The target is a Sel1 repeat family protein from Gammaproteobacteria, and the sequence used here may be a single domain of it. The binder is a 94-residue minibinder.

Target sequence: MRYSWLILLVLLVGCASRPSERAIINMPVSDVLPLAEEGDSNAMHALCYRYLYGEDGAQKNYETAFKWCEKSALTGQSSSLTLLAEMYYLGQYVKRDYDKAFTYYKKAAGKDHNHAQFMLFVMYNSGQSVEKDIKKAEYWIKRAARNGNPQAQKILRN

Starting binder: MSEEKEKFIANLERLIVKIARKSGDEEQAKNVFEGFMEAANGSTEIPPDFLKLPAEDKQDLLDLAHRYMRAGLFDPKFVGQLRQVVIEDEKKAE

Predicted structure:
């Protein structure tokens, strides 16, 4: 009898405590930071995004963004894999490196991240990091369009 | 009209003001602003005054355009051309 109540309390508390990704978007940095330090991949991504662009209470800081994007990307968080790939693709904080960008875009694209899938189309179509391959480019732009990428959808309509 | 387009315009205005204050050339900054607004409406033409900007400002505008290409505001050809200009600047600075 007594242990039945204890088990129920533990289950109720443990299951409902984590904020949604949408709730994290509305939190100040001071509330997001402890969640990220405890390993919440969406909180880590939110910090990466905010420091990358200097938004939502964060002053732009590429080094801080890179550190949080790396941590979030290690959990497989597809938006952080995509932002990390963009840092290598554009040379933000790190030297531009199309091979590393391709690696991270491919991981994100395998998780159906539509911008990462669109960037694989761009890279195969232009031969960045990989040999130009029109068939692989067509494969990835079709997947990007199916997953809602607006540029892929525009291209395929014509 | 879209929330993403409004965010883009606000961020572009902020960046253009910074560029104008640094250079002291308000006409150049205005021409770059107008060119990026045309690109957000489908143009793929690089504004000639973009080519005259310091490398740091070219990079900042490239990063902004790439970010909002994800929202569908920019033709990838335009963004690719901006990137090519930035790469050429890096080679000249070696």
């Amino acid at each position: 009898m007594r242990y039945s109540w204890l088990i129920l309390l533990v289950l109720l508390v443990g299951c409902a405590s984590r904020p949604s990704e949408r709730a994290i978007i509305n939190m100040p940095v001071s509330d997001v930071l402890p969640l990220a330090e405890e390993g919440d991949s969406n909180a880590m991504h939110a910090l990466c995004y905010r420091y990358l662009y200097g938004e939502d209470g964060a002053q732009k800081n590429y080094e801080t963004a890179f550190k949080w994007c790396e941590k979030s990307a290690l959990t497989g968080q597809s938006s952080s894999l995509t932002l990390l790939a963009e840092m290598y693709y554009l040379g933000q904080y790190v030297k531009r490196d199309y091979d590393k960008a391709f690696t991270y875009y491919k991981k994100a694209a395998g998780k159906d991240h539509n911008h990462a899938q669109f960037m694989l189309f761009v890279m195969y179509n232009s031969g960045q990091s990989v040999e130009k391959d029109i068939k692989k480019a067509e494969y990835w732009i079709k997947r990007a369009a199916r997953n809602g990428n607006p540029q892929a959808q525009k291209i395929l309509r014509n | 009209m879209s929330e993403e387009k409004e965010k883009f315009i606000a961020n572009l205005e902020r960046l253009i003001v910074k560029i104008a204050r640094k250079s002291g050339d308000e006409e150049q900054a205005k021409n770059v602003f107008e060119g990026f607004m045309e690109a957000a409406n489908g143009s793929t033409e690089i504004p000639p005054d973009f080519l005259k900007l310091p490398a740091e400002d070219k990079q900042d505008l490239l990063d902004l355009a790439h970010r909002y290409m994800r929202a569908g505001l920019f033709d990838p050809k335009f963004v690719g051309q901006l990137r090519q200009v930035v790469i050429e600047d890096e080679k000249k600075a070696e």

The site is mostly helical. The target presents aromatic and nonpolar side chains there, including Y49, Y53, Y89, L90, F118, M119 and V122, alongside charged and polar ones such as E55, E86, R96 and Q151. The binder faces them mainly with helices 4 and 5 and the loop between the two. All structures and all changes in binding described here are computed, and none has been checked by experiment.

The first design carries R67->K in the binder's helix 4, and its modelled interaction is weaker than that of the starting binder. R67 hydrogen bonds to target Y49, lies against Y53 and forms a salt bridge with E55. Lysine keeps all of this and adds contact with Y49, while a new salt bridge appears between binder D60 and target K60. The contacts therefore do not explain the loss, although arginine's flat, longer-reaching guanidinium group may fit among the tyrosines better than an amine does. R67 stays.

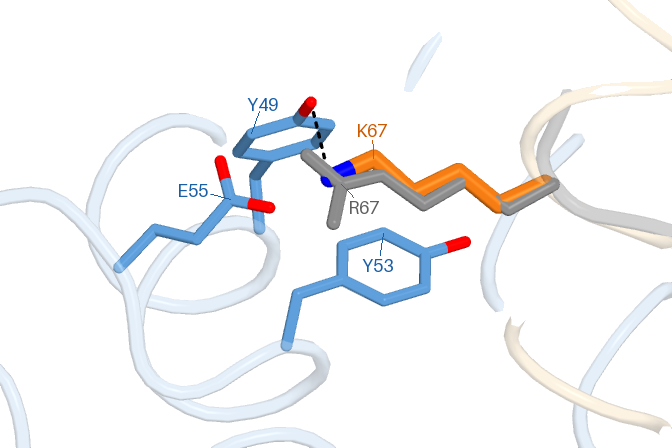
R67->K beside target Y49, Y53 and E55, with the old side chain in gray, the new one in orange and the target's residues in blue. Each close-up shows one of several predicted models, with close polar atoms joined by dashes; only those that persist from model to model count as bonds in the text.

With H66->F, also in helix 4, the modelled interaction gets stronger. The binder's histidine sits against target E86, Y89, L90 and M119, and phenylalanine touches the same residues. Apart from E86 this is a largely nonpolar patch, so a ring with no polar atoms to bury may be a comfortable fit, though no new contact accounts for the gain. The F66 variant becomes the best design so far.

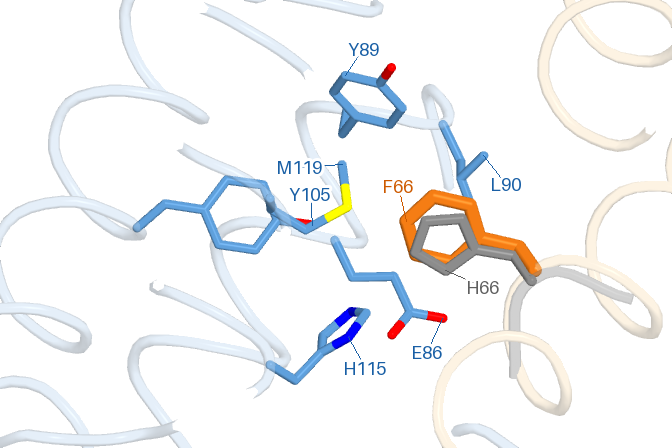
H66->F among target E86, Y89, L90, Y105, H115 and M119.

Adding R67->I to that design makes the modelled interaction much weaker. The binder can no longer be placed on the target with confidence, so there are no new contacts to read. Isoleucine is short, branched and uncharged, and can supply neither arginine's hydrogen bond to target Y49 nor its salt bridge with E55, which plausibly contributes to the loss. The mutation is dropped.

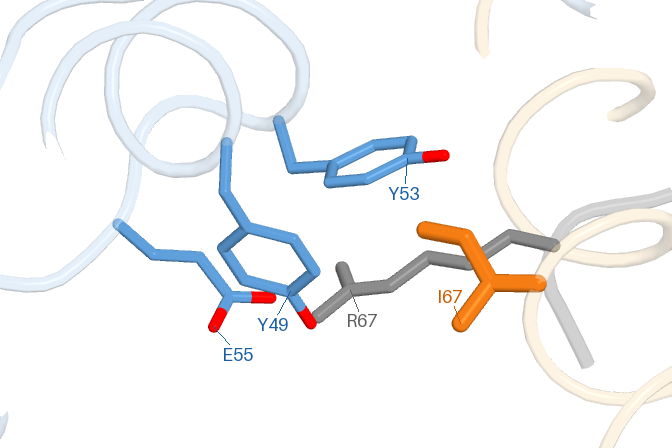
R67->I with target Y49, Y53 and E55.

The next design has R83->L in helix 5, and the modelled interaction becomes much stronger. Binder R83 hydrogen bonds to target Y89 and Y98 and rests against Y89. Leucine gives up the hydrogen bonds but stays on the Y89 ring, and elsewhere binder P76 comes into contact with target Q151. One likely reading is that those hydrogen bonds did not repay the cost of confining a charged side chain near the target's own R96, whereas leucine covers the tyrosine with no such penalty. L83 joins F66 in the best design so far.

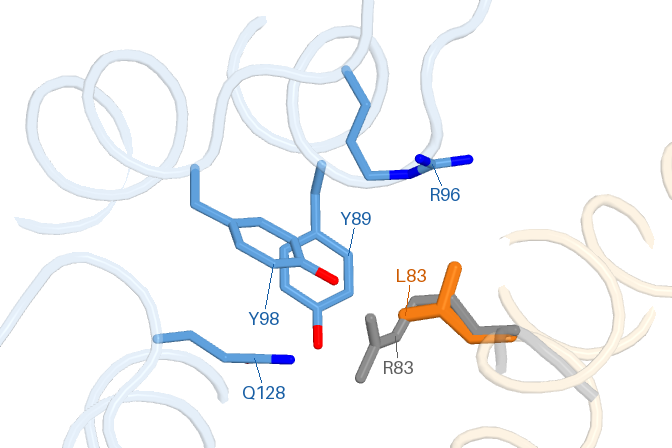
R83->L near target Y89, R96, Y98 and Q128.

G72->L and F74->R, made together in the loop between helices 4 and 5, leave the modelled interaction far weaker. Before the change, the backbone of binder G72 hydrogen bonds to target Q151 and K154, and that of F74 to Q151. Afterwards the model finds no reliable arrangement for the complex. Glycine can adopt backbone angles that leucine cannot, so the loop may lose its shape, but the new charge at 74 could equally be responsible. Neither mutation is kept.

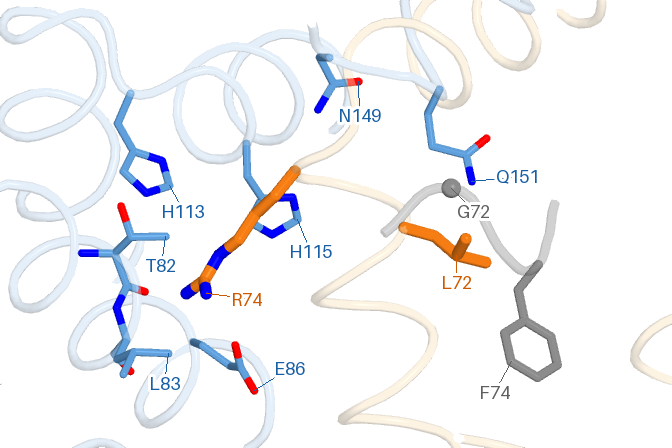
G72->L and F74->R, laid onto the earlier design's pose, with target T82, L83, E86, H113, H115, N149 and Q151.

F66->H restores the original residue at this position, now alongside L83, and the modelled interaction is about the same as in the best design so far. Histidine hydrogen bonds to target E86 and still touches E86 and L90, but loses phenylalanine's contact with Y89 and M119. Binder D63 also loses its hydrogen bond to target Y62, and binder P76 its contact with Q151. The new polar bond may offset these losses. Phenylalanine's earlier advantage thus seems to depend on the surrounding design, and F66 is retained.

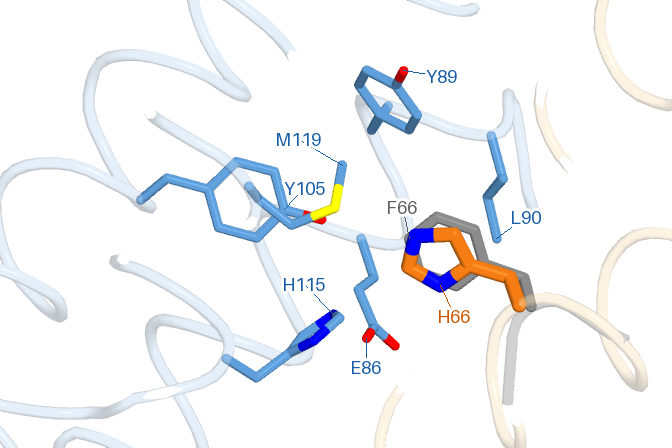
F66->H among target E86, Y89, L90, Y105, H115 and M119.

F66->M likewise produces no clear change in the modelled interaction. Methionine reaches target E86, Y89, L90 and M119 just as phenylalanine does. Elsewhere, binder N11 gains a hydrogen bond to target E55, and binder D63 loses the one to Y62. The patch appears to accept a flexible chain of similar bulk as readily as a ring. The best design so far keeps F66.

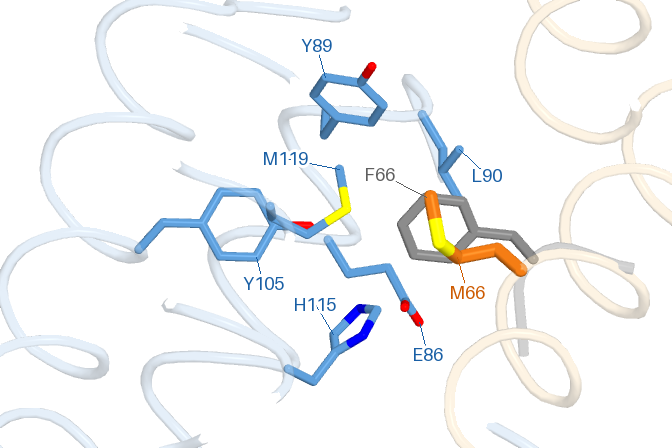
F66->M surrounded by target E86, Y89, L90, Y105, H115 and M119.

After V86->S in helix 5, the modelled interaction holds steady. The binder's valine only grazes target R96, while the serine hydroxyl hydrogen bonds to it. A bond at the edge of an interface competes with water, which may be why this one brings no evident benefit. V86 remains.

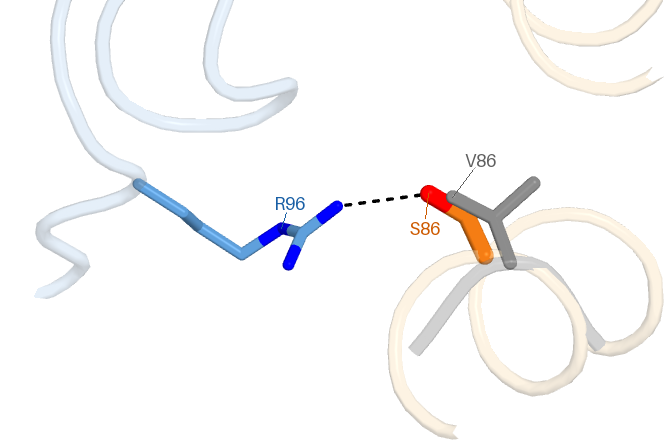
V86->S next to target R96.

The next design combines P76->Y and G80->Q in helix 5, and the modelled interaction strengthens. Binder P76 touches target F118 and Q151. Tyrosine keeps those contacts, extends across F121, V122 and I155, and makes a backbone hydrogen bond with Q151. G80 has no lasting contact with the target, whereas glutamine hydrogen bonds to Y89 and Q128 and leans on V122. Binder L73 loses a backbone hydrogen bond to Q151.

Both larger side chains seem to fill space that was unused, one covering nonpolar surface and the other reaching polar partners. Because they arrive together, the gain cannot be assigned to either. Y76 and Q80 are both carried into the best design so far.

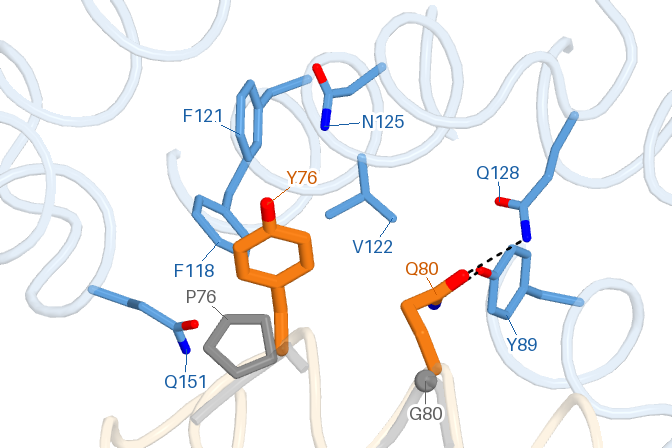
P76->Y and G80->Q with target Y89, F118, F121, V122, N125, Q128 and Q151.

Pairing K7->A in helix 1 with V86->I in helix 5 leaves the modelled interaction essentially unchanged. Binder K7 forms a salt bridge with target E55, and alanine makes no consistent contact. Isoleucine at 86 skims target R96, as valine does. The salt bridge looks dispensable, perhaps because binder R67 already pairs with E55. The pair is not adopted.

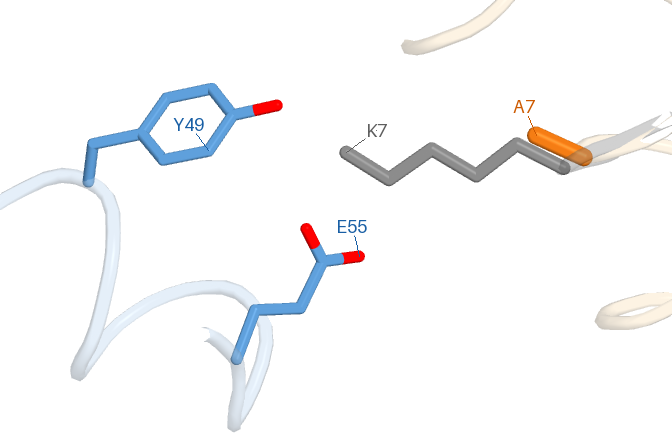
K7->A near target Y49 and E55.

With N11->G in helix 1 and F74->L in the loop, the modelled interaction is neither stronger nor weaker. Binder N11 has only marginal contact with target E55 and glycine has no regular contact, and the salt bridge from binder K7 to E55 also disappears. Leucine at 74 preserves the backbone hydrogen bond to target Q151, a bond that needs no particular side chain. Position 74 therefore tolerates another nonpolar residue, though this does not settle which mutation harmed the earlier loop design. Both original residues stay.

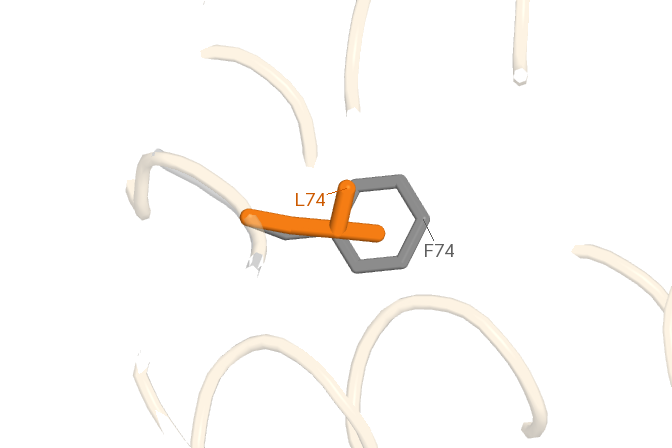
F74->L, with no target residue close enough to be drawn.

K7->Y and A71->Y, in helices 1 and 4, make no appreciable difference to the modelled interaction. Tyrosine at 7 gives up the salt bridge with target E55 and finds no stable replacement. At 71, tyrosine brushes target P150 no more than alanine does. Extra aromatic bulk seems to offer little where it has no target surface to settle on. The best design so far is unchanged.

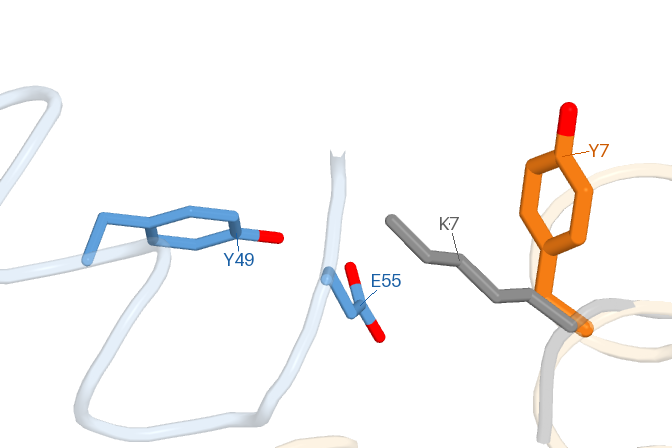
K7->Y near target Y49 and E55.

The modelled interaction also stays level with Q59->V in helix 4. Binder Q59 hydrogen bonds to the backbone of target L90, and valine, shorter and nonpolar, makes no persistent contact. That hydrogen bond apparently adds little. Q59 is left in place.

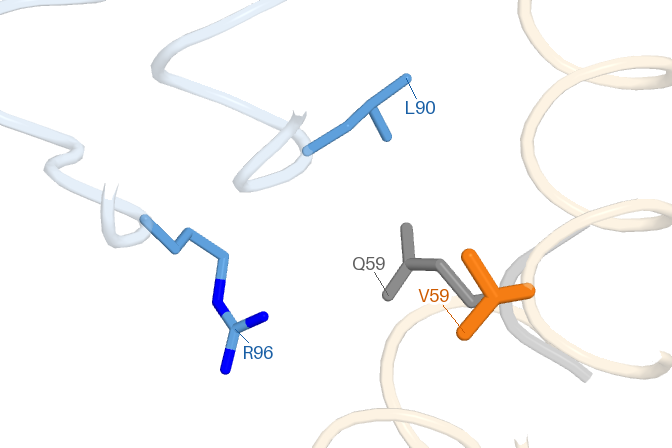
Q59->V with target L90 and R96.

R67->E reverses a charge in helix 4, and the modelled interaction gets weaker. Glutamate still lies against target Y53, but the hydrogen bond to Y49 is gone, and the salt bridge with E55 gives way to two negative charges close together. Repulsion and the lost bonds are the likely causes. Charge cannot be the whole story at this position, since lysine also falls short and uncharged isoleucine shows a larger drop in its own comparison. R67 is kept.

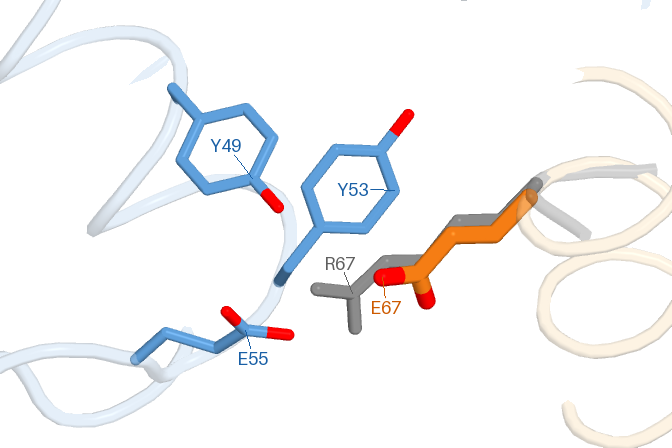
R67->E beside target Y49, Y53 and E55.

A design with R67->Y and Y76->F shows a weaker modelled interaction than the best design so far. Tyrosine at 67 keeps the hydrogen bond to target Y49 and the contact with Y53, but cannot form a salt bridge with E55, and binder K7 loses its bridge to E55 too. Phenylalanine at 76 still covers target F118, F121, V122 and I155, but loses both the side-chain contact and the backbone hydrogen bond with Q151. Binder Q80 gains a hydrogen bond to target S126. Losing arginine would fit the other results at 67, but the change at 76 may contribute as well. Neither is carried forward.

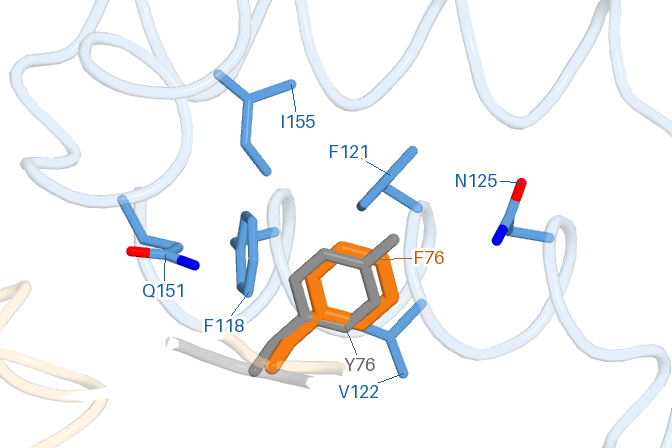
Y76->F with target F118, F121, V122, N125, Q151 and I155.

D75->E, in the loop before helix 5, has no clear effect on the modelled interaction. Binder D75 makes only slight contact with target Q151, while the longer glutamate reaches K154 and forms a salt bridge. A pairing between two flexible side chains may gain too little to outweigh the water and freedom of movement they give up. D75 stays.

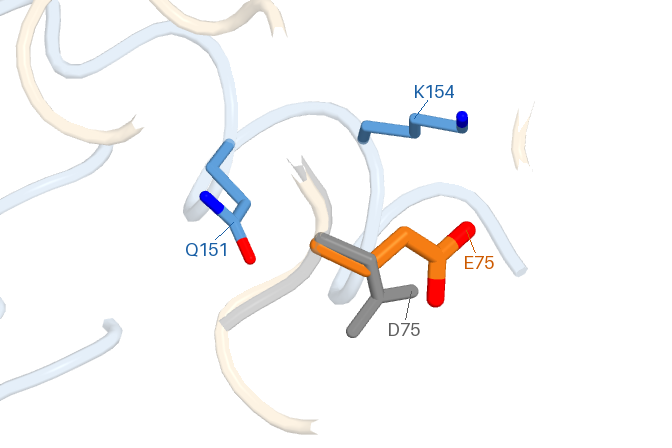
D75->E near target Q151 and K154.

The best design overall carries H66->F, P76->Y, G80->Q and R83->L. Its modelled interaction is much stronger than that of the starting binder, and its interface is predicted with confidence.

Final binder: MSEEKEKFIANLERLIVKIARKSGDEEQAKNVFEGFMEAANGSTEIPPDFLKLPAEDKQDLLDLAFRYMRAGLFDYKFVQQLLQVVIEDEKKAE

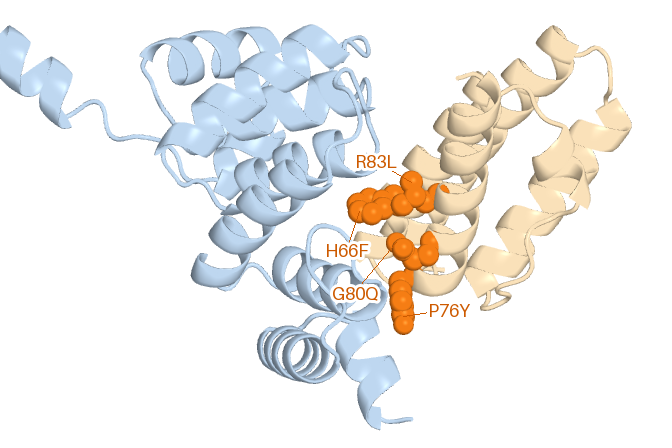
The whole final complex, with the target in pale blue, the binder in pale orange and the side chains that differ from the start as orange spheres.

For this target, the predictions favor an interface carried by binder helices 4 and 5. Position 67 is best served by arginine, which engages target Y49, Y53 and E55 at once. Position 83 favors leucine over arginine against target Y89. Tyrosine at 76, spread over target F118, F121, V122 and I155, and glutamine at 80, bonding to Y89 and Q128, are favored as a pair. Position 66 suits a fairly bulky side chain against target Y89, L90 and M119, with phenylalanine, methionine and histidine comparable once L83 is present. Binder L62, D63, R70, I87 and E90 also contact the target, but their importance is untested.

The predictions argue against replacing R67, even with lysine, and against combining leucine at 72 with arginine at 74 in the loop that holds target Q151. The mutations tried at binder positions 7, 11, 59, 71, 75 and 86 change little, so an extra hydrogen bond or salt bridge at the margins is not by itself expected to strengthen binding.